The starting design is an antibody Fv, made of a VH and a VL chain, directed at a heavy-metal-associated domain-containing protein from Clostridium. The target shown here may be just one domain of that protein.

Target sequence: MKMKIFVGGMNCFHCVDCVSEALTDIGAKDVDVSYIKSFATIEIADDTTDKVIKSAIEDAGYEVLGLEQN

Starting design: VH: EVQLQQSGPGLVKPSQTLSLTCAISGDSISNSLLIWNWIRQSPSRGLEWLGRTIIYSIAFNDYAVSVKSRITINPDTSKNQFSLQLNSVTPEDTAVYYCARVPTDDDDDNGTYGYDVWGQGTMVTVSS VL: QAVVTQPASVSGSPGQSITISCTGTSSDTGYDIYFSWYQQHPGKAPKLIIYEVSKRPSGISYRFSGSKSGNTASLTISGLQAEDEANYYCSSNYYPKSFGGGTKVTVL

Predicted structure:
Amino acid sequence: MKMKIFVGGMNCFHCVDCVSEALTDIGAKDVDVSYIKSFATIEIADDTTDKVIKSAIEDAGYEVLGLEQN
Amino acid sequence: EVQLQQSGPGLVKPSQTLSLTCAISGDSISNSLLIWNWIRQSPSRGLEWLGRTIIYSIAFNDYAVSVKSRITINPDTSKNQFSLQLNSVTPEDTAVYYCARVPTDDDDDNGTYGYDVWGQGTMVTVSS
Amino acid sequence: QAVVTQPASVSGSPGQSITISCTGTSSDTGYDIYFSWYQQHPGKAPKLIIYEVSKRPSGISYRFSGSKSGNTASLTISGLQAEDEANYYCSSNYYPKSFGGGTKVTVL
């Protein structure tokens, strides 16, 4: 499934690498992070819960502002 | 032509809430390629970004760490405007407050055109 | 603190060219760094004069030009005029929520 994740606290380019790694570690593919637009887009397994995504982002030190399945 | 028109009181007492509004003409606050910001300027701090709102399916707000516990930005799509509330103000919040637009490129997720349209500014003094 | 650094002041005589530098701090990137420049006259809002390193918005004089080398951007004002006396601020897409400390341009 495709997901759009709205992420708070991304203030520079370094955040792209941090968020990308966190999402890749939970099995996300095709990870694309925009710190300017405050979101990331991913392809991930259909049984992945919102809690798993939220925990990965929060453990990396960022805030989940919202989630959308596309 | 896009214009940002600010309104709100210029004098606020310590411990009270600063409230400002930015009205948008010539553009839509709901355009997901546009980022709507509040910035303030003082002699001691220079230009300081406070926060922003972006509207996709719903509004998503991001705030500067220095004010995150006290700030709220509220978009109002029906009035095509967005507001700033800053709670528990002190004299250190005395500044000129600006709203500003940042357009983004649909094809470049990390591209930006800078703050290309600014409100006229609102001088806010926090004093007894 | 500012994550981009500018000189506090630059001065020049009418008709001269002046250059203001803007240097990003410490962080390196594998990504193209874009810079923007803002002019602010006393009592007025900042105005965008350069974006994407070297592009001028409509209505901005060709006397304003921008360039970069690595993490350092330069704003050049050619044919310096009295109305160019203002504060000038830079920002980069690396730190888009931050501005430089500003450079006061004085026309002698």

Every structure and every change in binding described here comes from a computer model, and none has been measured at the bench. Residues are numbered sequentially along each chain, without a special antibody scheme. Those marked VH or VL belong to the binder, and all others belong to the target.

The Fv gathers around the target's Y35–K37 loop, which VH CDR-H3 and VL CDR-L3 both touch. On one side, VH Y56 and VH F60 of CDR-H2 lie against strands carrying F6, F39 and L65, while VH K68 in the framework forms a salt bridge with E63. On the other, VL meets the stretch from M10 to F13, where a loop runs into a helix. Each trial makes a mutation in the best design so far, the current lead, and is compared with it.

## Trial 1: VH F60W

What does a larger aromatic ring do in CDR-H2? With VH F60W, predicted binding is weaker. The phenylalanine rests on F6, L65 and G66, and tryptophan covers the same residues without finding a new partner. Nearby, VH D62 loses its packing against G8. The extra bulk may nudge this part of VH out of position while adding little in return, and the lead keeps its phenylalanine.

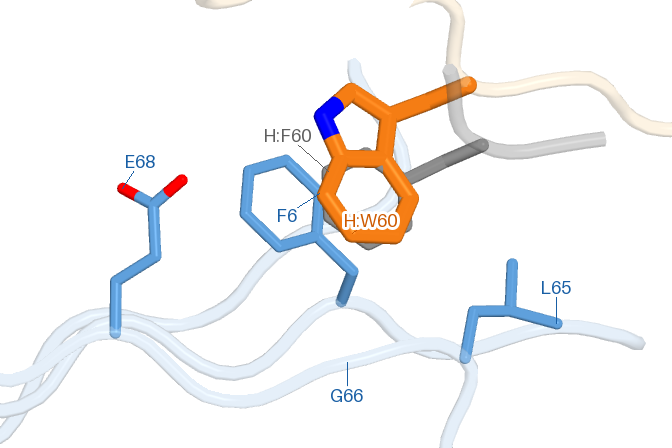
VH F60W beside target F6, L65, G66 and E68, with the old side chain in gray, the new one in orange and target residues in blue. Dashes in these pictures mark polar contacts in a single prediction; the text goes by what most predictions agree on, which may be fewer bonds.

## Trial 2: VL K97N

How does a short, neutral side chain compare with lysine in CDR-L3? VL K97N leaves predicted affinity about where it was. The lysine hydrogen bonds to N11 and the backbone of M10, whereas asparagine only grazes N11. Elsewhere, a close approach between the negative charges of VH D109 and target D32 disappears. That relief might offset the loss, or the lysine's bonds may simply be worth little. The mutation is not kept.

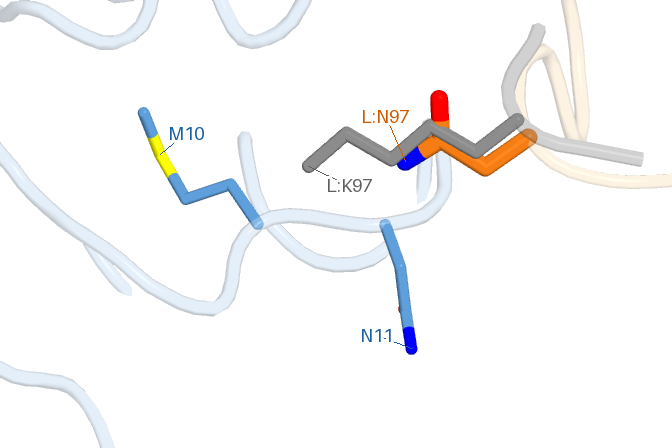
VL K97N with target M10 and N11.

## Trial 3: VL K97R

And what about arginine in the same place? VL K97R is expected to be a stronger binder, and it becomes the current lead. Arginine gives up lysine's hydrogen bond to the M10 backbone, keeps the one to N11 and reaches S38. Its broad guanidinium group can donate hydrogen bonds in several directions, which probably suits a spot between polar side chains from separate stretches of the target. Since lysine is also positive, shape and reach are a likelier explanation than charge.

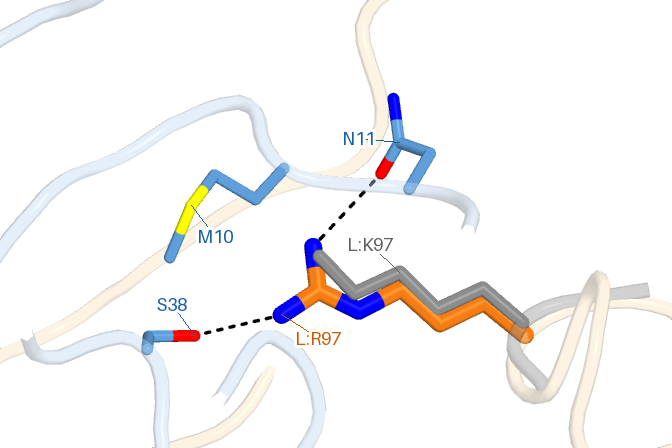
VL K97R with target M10, N11 and S38.

## Trial 4: VH L33Q

What happens when a leucine in CDR-H1 turns polar? Predicted binding is essentially unchanged by VH L33Q. The leucine only brushes K37, and glutamine makes no lasting contact with the target. The backbone of VH D105 also loses its hydrogen bond to K37, at no apparent cost. Position 33 seems to lie at the fringe of the interface, and the lead stays as it is.

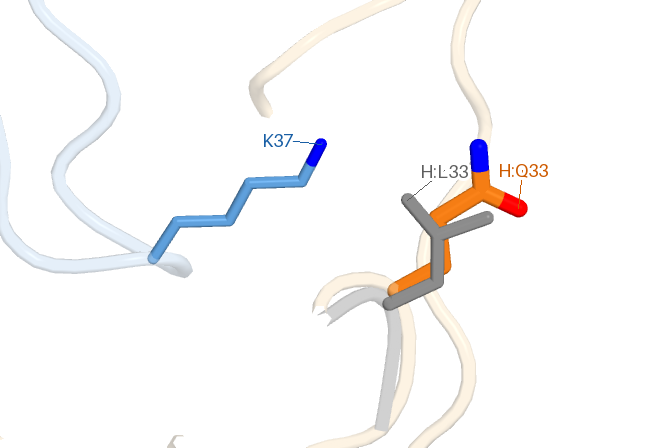
VH L33Q with target K37.

## Trial 5: VH D109N

Does the charge at this CDR-H3 position matter? VH D109N is expected to bind about as well as the current lead. In that lead, the aspartate makes only glancing contact with S34 and I36. Asparagine, similar in size but neutral, packs against S34 and hydrogen bonds to D32. An amide is a more natural neighbor for an acidic residue, but these new contacts bring no clear gain, so aspartate remains.

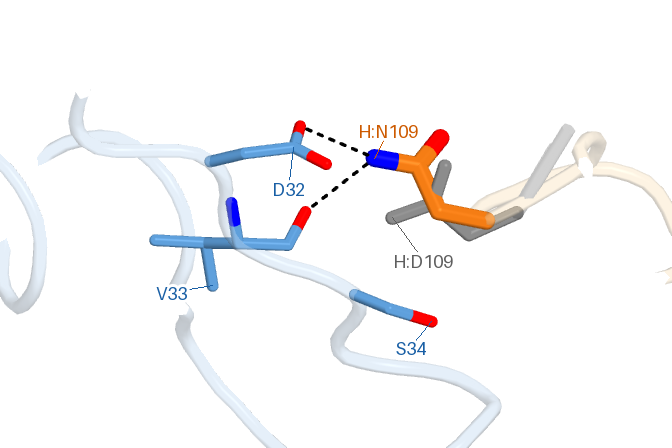
VH D109N with target D32, V33 and S34.

## Trial 6: VH Y56R

How does arginine fare in place of a CDR-H2 tyrosine? Predicted affinity falls sharply with VH Y56R, and the mutation is dropped. The tyrosine lies against F6 and F39, an aromatic patch on the target's strands. With arginine, the model cannot settle on a reliable arrangement of the complex, so there are no new contacts to interpret. Plausibly, a flexible, charged side chain is a poor substitute for the ring, especially with the positive K4 and K37 close by.

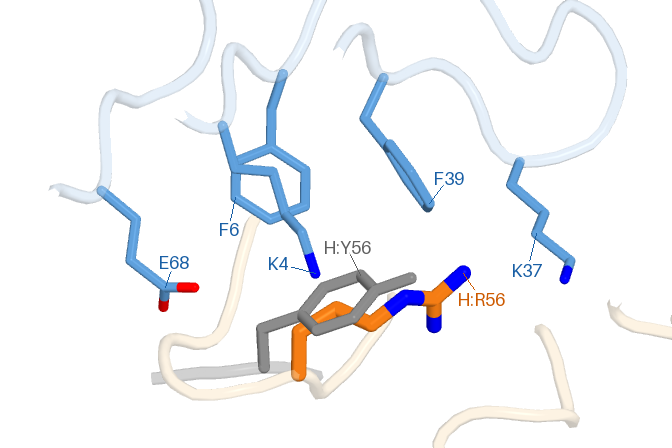
VH Y56R with target K4, F6, K37, F39 and E68.

## Trial 7: VH T104L

What does a larger, hydrophobic side chain do in CDR-H3? VH T104L gives weaker predicted binding and is set aside. Leucine leans on K37 just as threonine does, but the surroundings change. VH I35 comes away from I36, VH N110 comes away from F13, and VL R97 loses its hydrogen bond to N11. The backbone of VL Y94 does gain a hydrogen bond to Y35. Changes spread this widely suggest that the larger residue shifts how the Fv sits on the target.

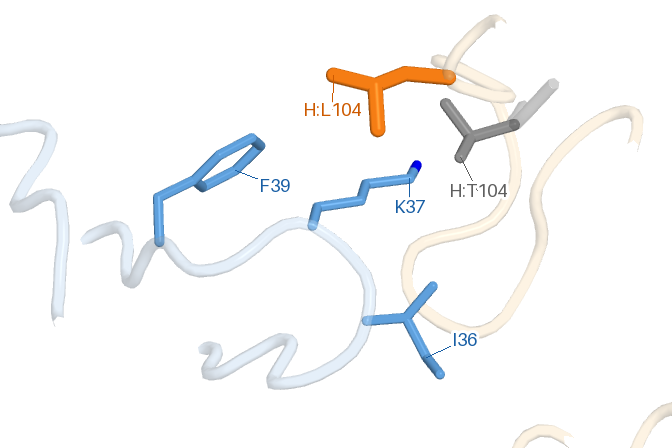
VH T104L with target I36, K37 and F39.

## Trial 8: VL Y94R

What if arginine replaces a tyrosine facing the target's helix? VL Y94R is expected to be a weaker binder, so the tyrosine stays. In the current lead, its ring spreads across C12, F13 and H14. Arginine keeps the packing against F13 alone, although its backbone now hydrogen bonds to Y35 and to the backbone of F13. Those bonds apparently do not repay the lost coverage, which suggests that the start of this helix favors a broad, flat partner.

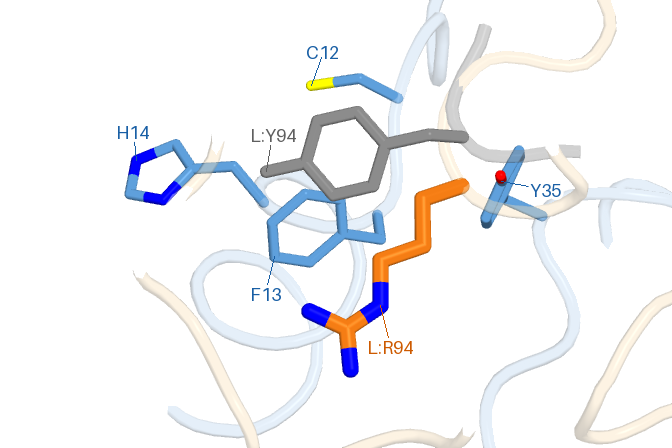
VL Y94R with target C12, F13, H14 and Y35.

## Trial 9: VH T104W

How does tryptophan behave at VH position 104? Predicted affinity falls with VH T104W, and it is not carried forward. Threonine touches K37, while tryptophan extends over both K37 and I36. At the same time, VH I35 and VL P96 lose their packing against I36, so the new ring seems to displace existing partners. Leucine also separated VH I35 from I36, and together these results point to a position that suits a small side chain.

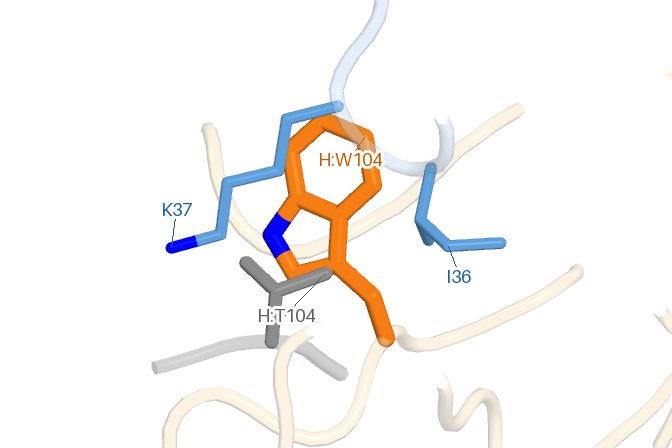
VH T104W with target I36 and K37.

## Trial 10: VH Y56E

What does a negative charge do at VH position 56? With VH Y56E, predicted binding is weaker, and the lead is unchanged. Glutamate forms a salt bridge with K4 and still touches F6, but it loses the tyrosine's contact with F39. VH D62 also lets go of G8 and the G9 backbone, and the VH D105 backbone no longer hydrogen bonds to K37. Both charges have now done worse than tyrosine, so the ring's fit against F6 and F39 is probably worth more than a charge pair.

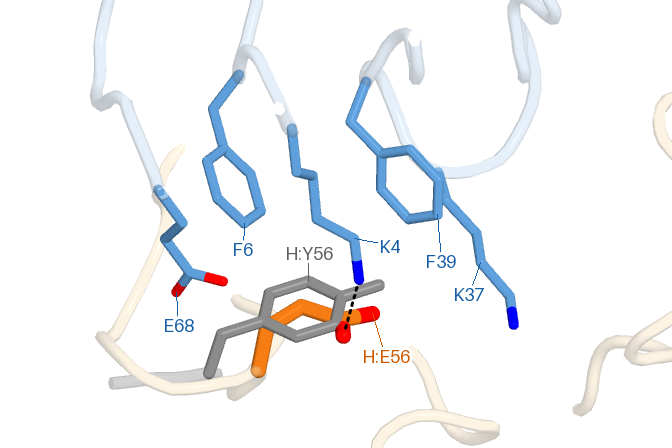
VH Y56E with target K4, F6, K37, F39 and E68.

## Trial 11: VL Y31W

How does swapping one aromatic for another play out in CDR-L1? VL Y31W makes no real difference to predicted affinity. Tyrosine packs against F13 and hydrogen bonds to D17. Tryptophan keeps F13 and exchanges the hydrogen bond for a hydrophobic contact with V16, while VH N110 loses touch with F13 and VL Y94 with C12. The gains and losses appear to cancel, and the lead retains tyrosine.

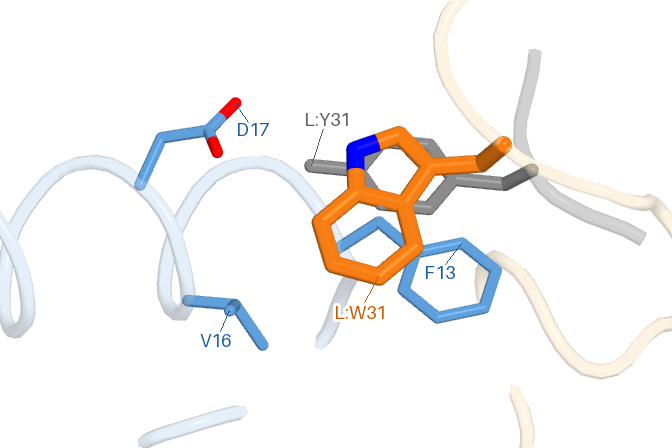
VL Y31W with target F13, V16 and D17.

## Trial 12: VH D109P

What does proline do in the middle of CDR-H3? Predicted affinity rises with VH D109P, which joins VL K97R in the current lead. Where aspartate only skims S34 and I36, proline sits against S34 and hydrogen bonds to it through the backbone. The gain comes even though VH N110 loses its packing against F13 and VL R97 its hydrogen bond to S38.

Asparagine also removed the charge and packed against S34, with no benefit, so neither change seems sufficient. Proline's ring restricts the backbone, and it may hold this long loop in a shape that fits the target's strand.

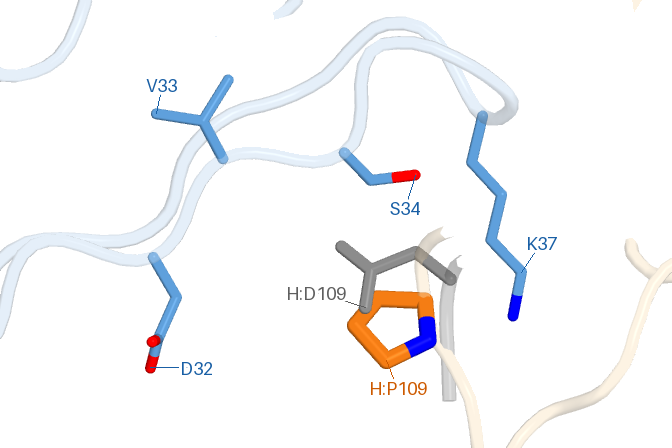
VH D109P with target D32, V33, S34 and K37.

## Trial 13: VL R97H

How does histidine compare with arginine in CDR-L3? VL R97H is expected to bind more weakly and is not adopted. Arginine both packs against N11 and hydrogen bonds to it, while the shorter histidine makes only faint contact with M10 and N11. Elsewhere, VH R52 gains a hydrogen bond to the Y35 backbone, and VH T112 loses its contact with I36. Histidine probably lacks the reach to engage N11 as arginine does.

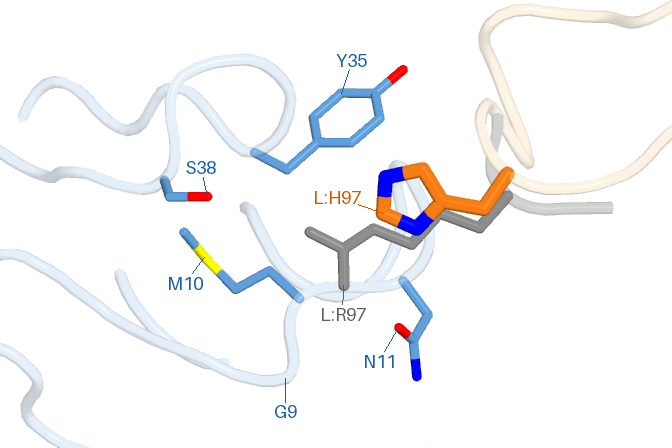
VL R97H with target G9, M10, N11, Y35 and S38.

## Trial 14: VH F60Y

What difference does a hydroxyl group make at VH position 60? VH F60Y gives stronger predicted binding and is carried forward into the current lead. Tyrosine preserves phenylalanine's packing against F6 and L65 and adds a hydrogen bond to E68. The site offers a hydrophobic surface with an acidic residue at its edge, and tyrosine can satisfy both. That likely explains the contrast with tryptophan, which added bulk without bonding to E68.

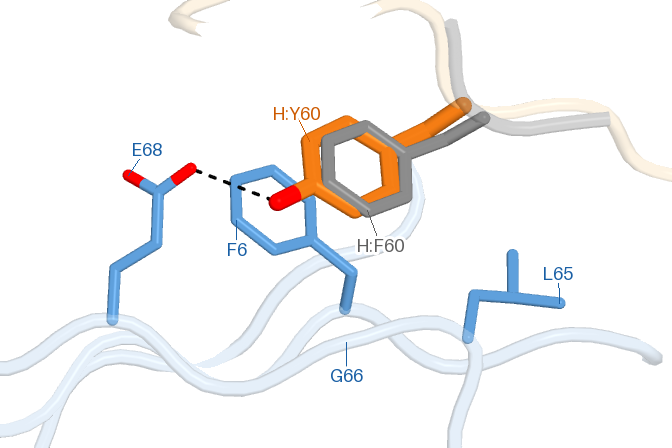
VH F60Y with target F6, L65, G66 and E68.

## Trial 15: VH T112P

What about a proline farther along CDR-H3? Predicted binding holds roughly steady with VH T112P. Threonine rests against I36, while proline has no consistent contact with the target. The threonine may contribute little, or a stiffer loop may make up for its loss, and the contacts cannot tell these possibilities apart. The mutation is left out.

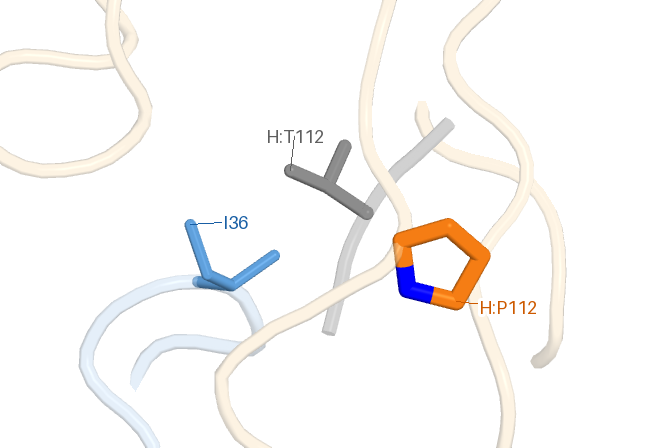
VH T112P with target I36.

## Trial 16: VL N93T

Does the choice of polar side chain matter at VL position 93? VL N93T is expected to be about as good a binder as the current lead, which stays in place. Asparagine and threonine both hydrogen bond to Y35 through their own backbone, so the interaction survives the swap. A salt bridge between VH D106 and K37 disappears without an evident penalty, suggesting that it is not essential.

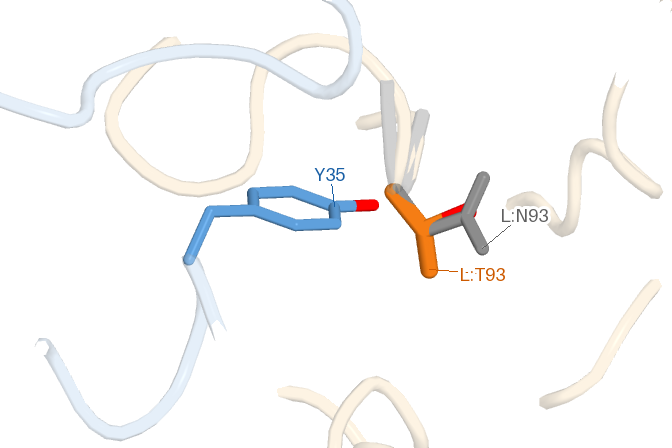
VL N93T with target Y35.

## Trial 17: VL R97H

How does histidine do now that the lead carries VH F60Y? Once again, VL R97H lowers predicted affinity, and arginine stays. In this lead, arginine packs against N11 and hydrogen bonds to both N11 and S38. Histidine keeps the packing but forms neither bond. No other contacts change, which supports the idea that arginine's hydrogen bonding is what sets it apart.

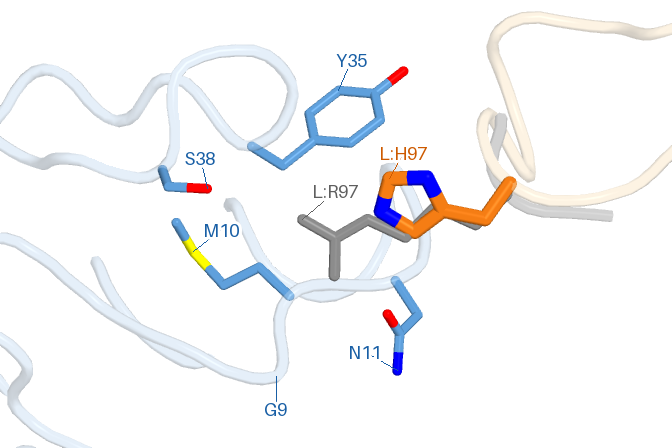
VL R97H with target G9, M10, N11, Y35 and S38.

## Trial 18: VL P96A

What happens when the proline in CDR-L3 becomes alanine? Predicted binding is far weaker with VL P96A, and the mutation is discarded. Proline nestles against Y35 and I36, whereas alanine scarcely reaches N11 and Y35. Next door, VL R97 loses its packing against N11. New contacts of VH Y60 with G66, VH P109 with S34 and VH N110 with F13 do not compensate. The proline probably serves both as a hydrophobic surface and as a brace for CDR-L3.

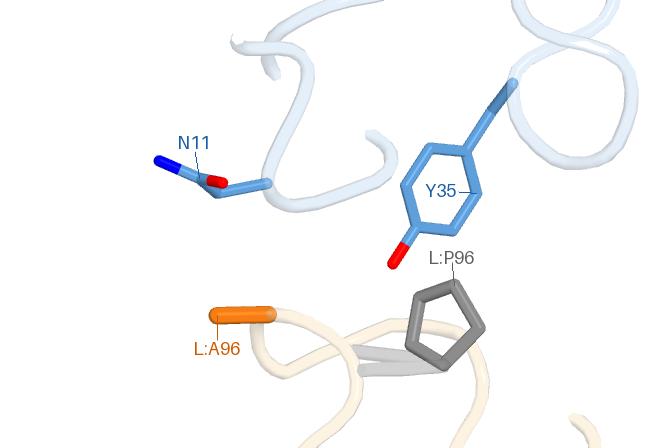
VL P96A with target N11 and Y35, with the old binder laid onto the new pose.

## The resulting design

The best design overall combines VH F60Y/D109P with VL K97R. It is expected to be a much stronger binder than the starting Fv, and its interface is predicted with confidence.

Final design: VH: EVQLQQSGPGLVKPSQTLSLTCAISGDSISNSLLIWNWIRQSPSRGLEWLGRTIIYSIAYNDYAVSVKSRITINPDTSKNQFSLQLNSVTPEDTAVYYCARVPTDDDDPNGTYGYDVWGQGTMVTVSS VL: QAVVTQPASVSGSPGQSITISCTGTSSDTGYDIYFSWYQQHPGKAPKLIIYEVSKRPSGISYRFSGSKSGNTASLTISGLQAEDEANYYCSSNYYPRSFGGGTKVTVL

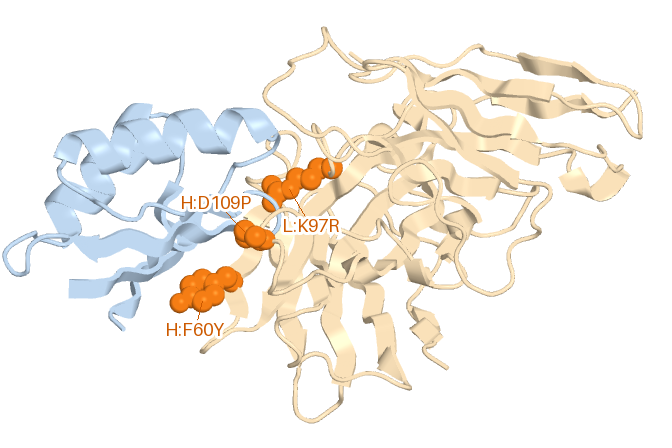
The whole final complex, with the target in pale blue, the binder in pale orange and the side chains that differ from the start as orange spheres.

## What this target wants

On the strands, the predictions favor tyrosine at VH 56, covering F6 and F39, and tyrosine at VH 60, resting on F6 and L65 while bonding to E68. Around the central loop, they favor proline at VL 96 against Y35 and I36, a small residue such as threonine at VH 104 beside K37, and proline at VH 109 next to S34. Toward the helix, they favor an aromatic ring at VL 94 over C12 and F13, with arginine at VL 97 reaching N11 and S38. VH 33, VH 112, VL 31 and VL 93 each tolerate the substitution tried there.

The predictions argue most strongly against arginine at VH 56 and alanine at VL 96. They also disfavor glutamate at VH 56, arginine at VL 94, histidine at VL 97, tryptophan at VH 60 and extra bulk at VH 104. In these models, a new hydrogen bond or salt bridge is most useful when the packing already in place survives.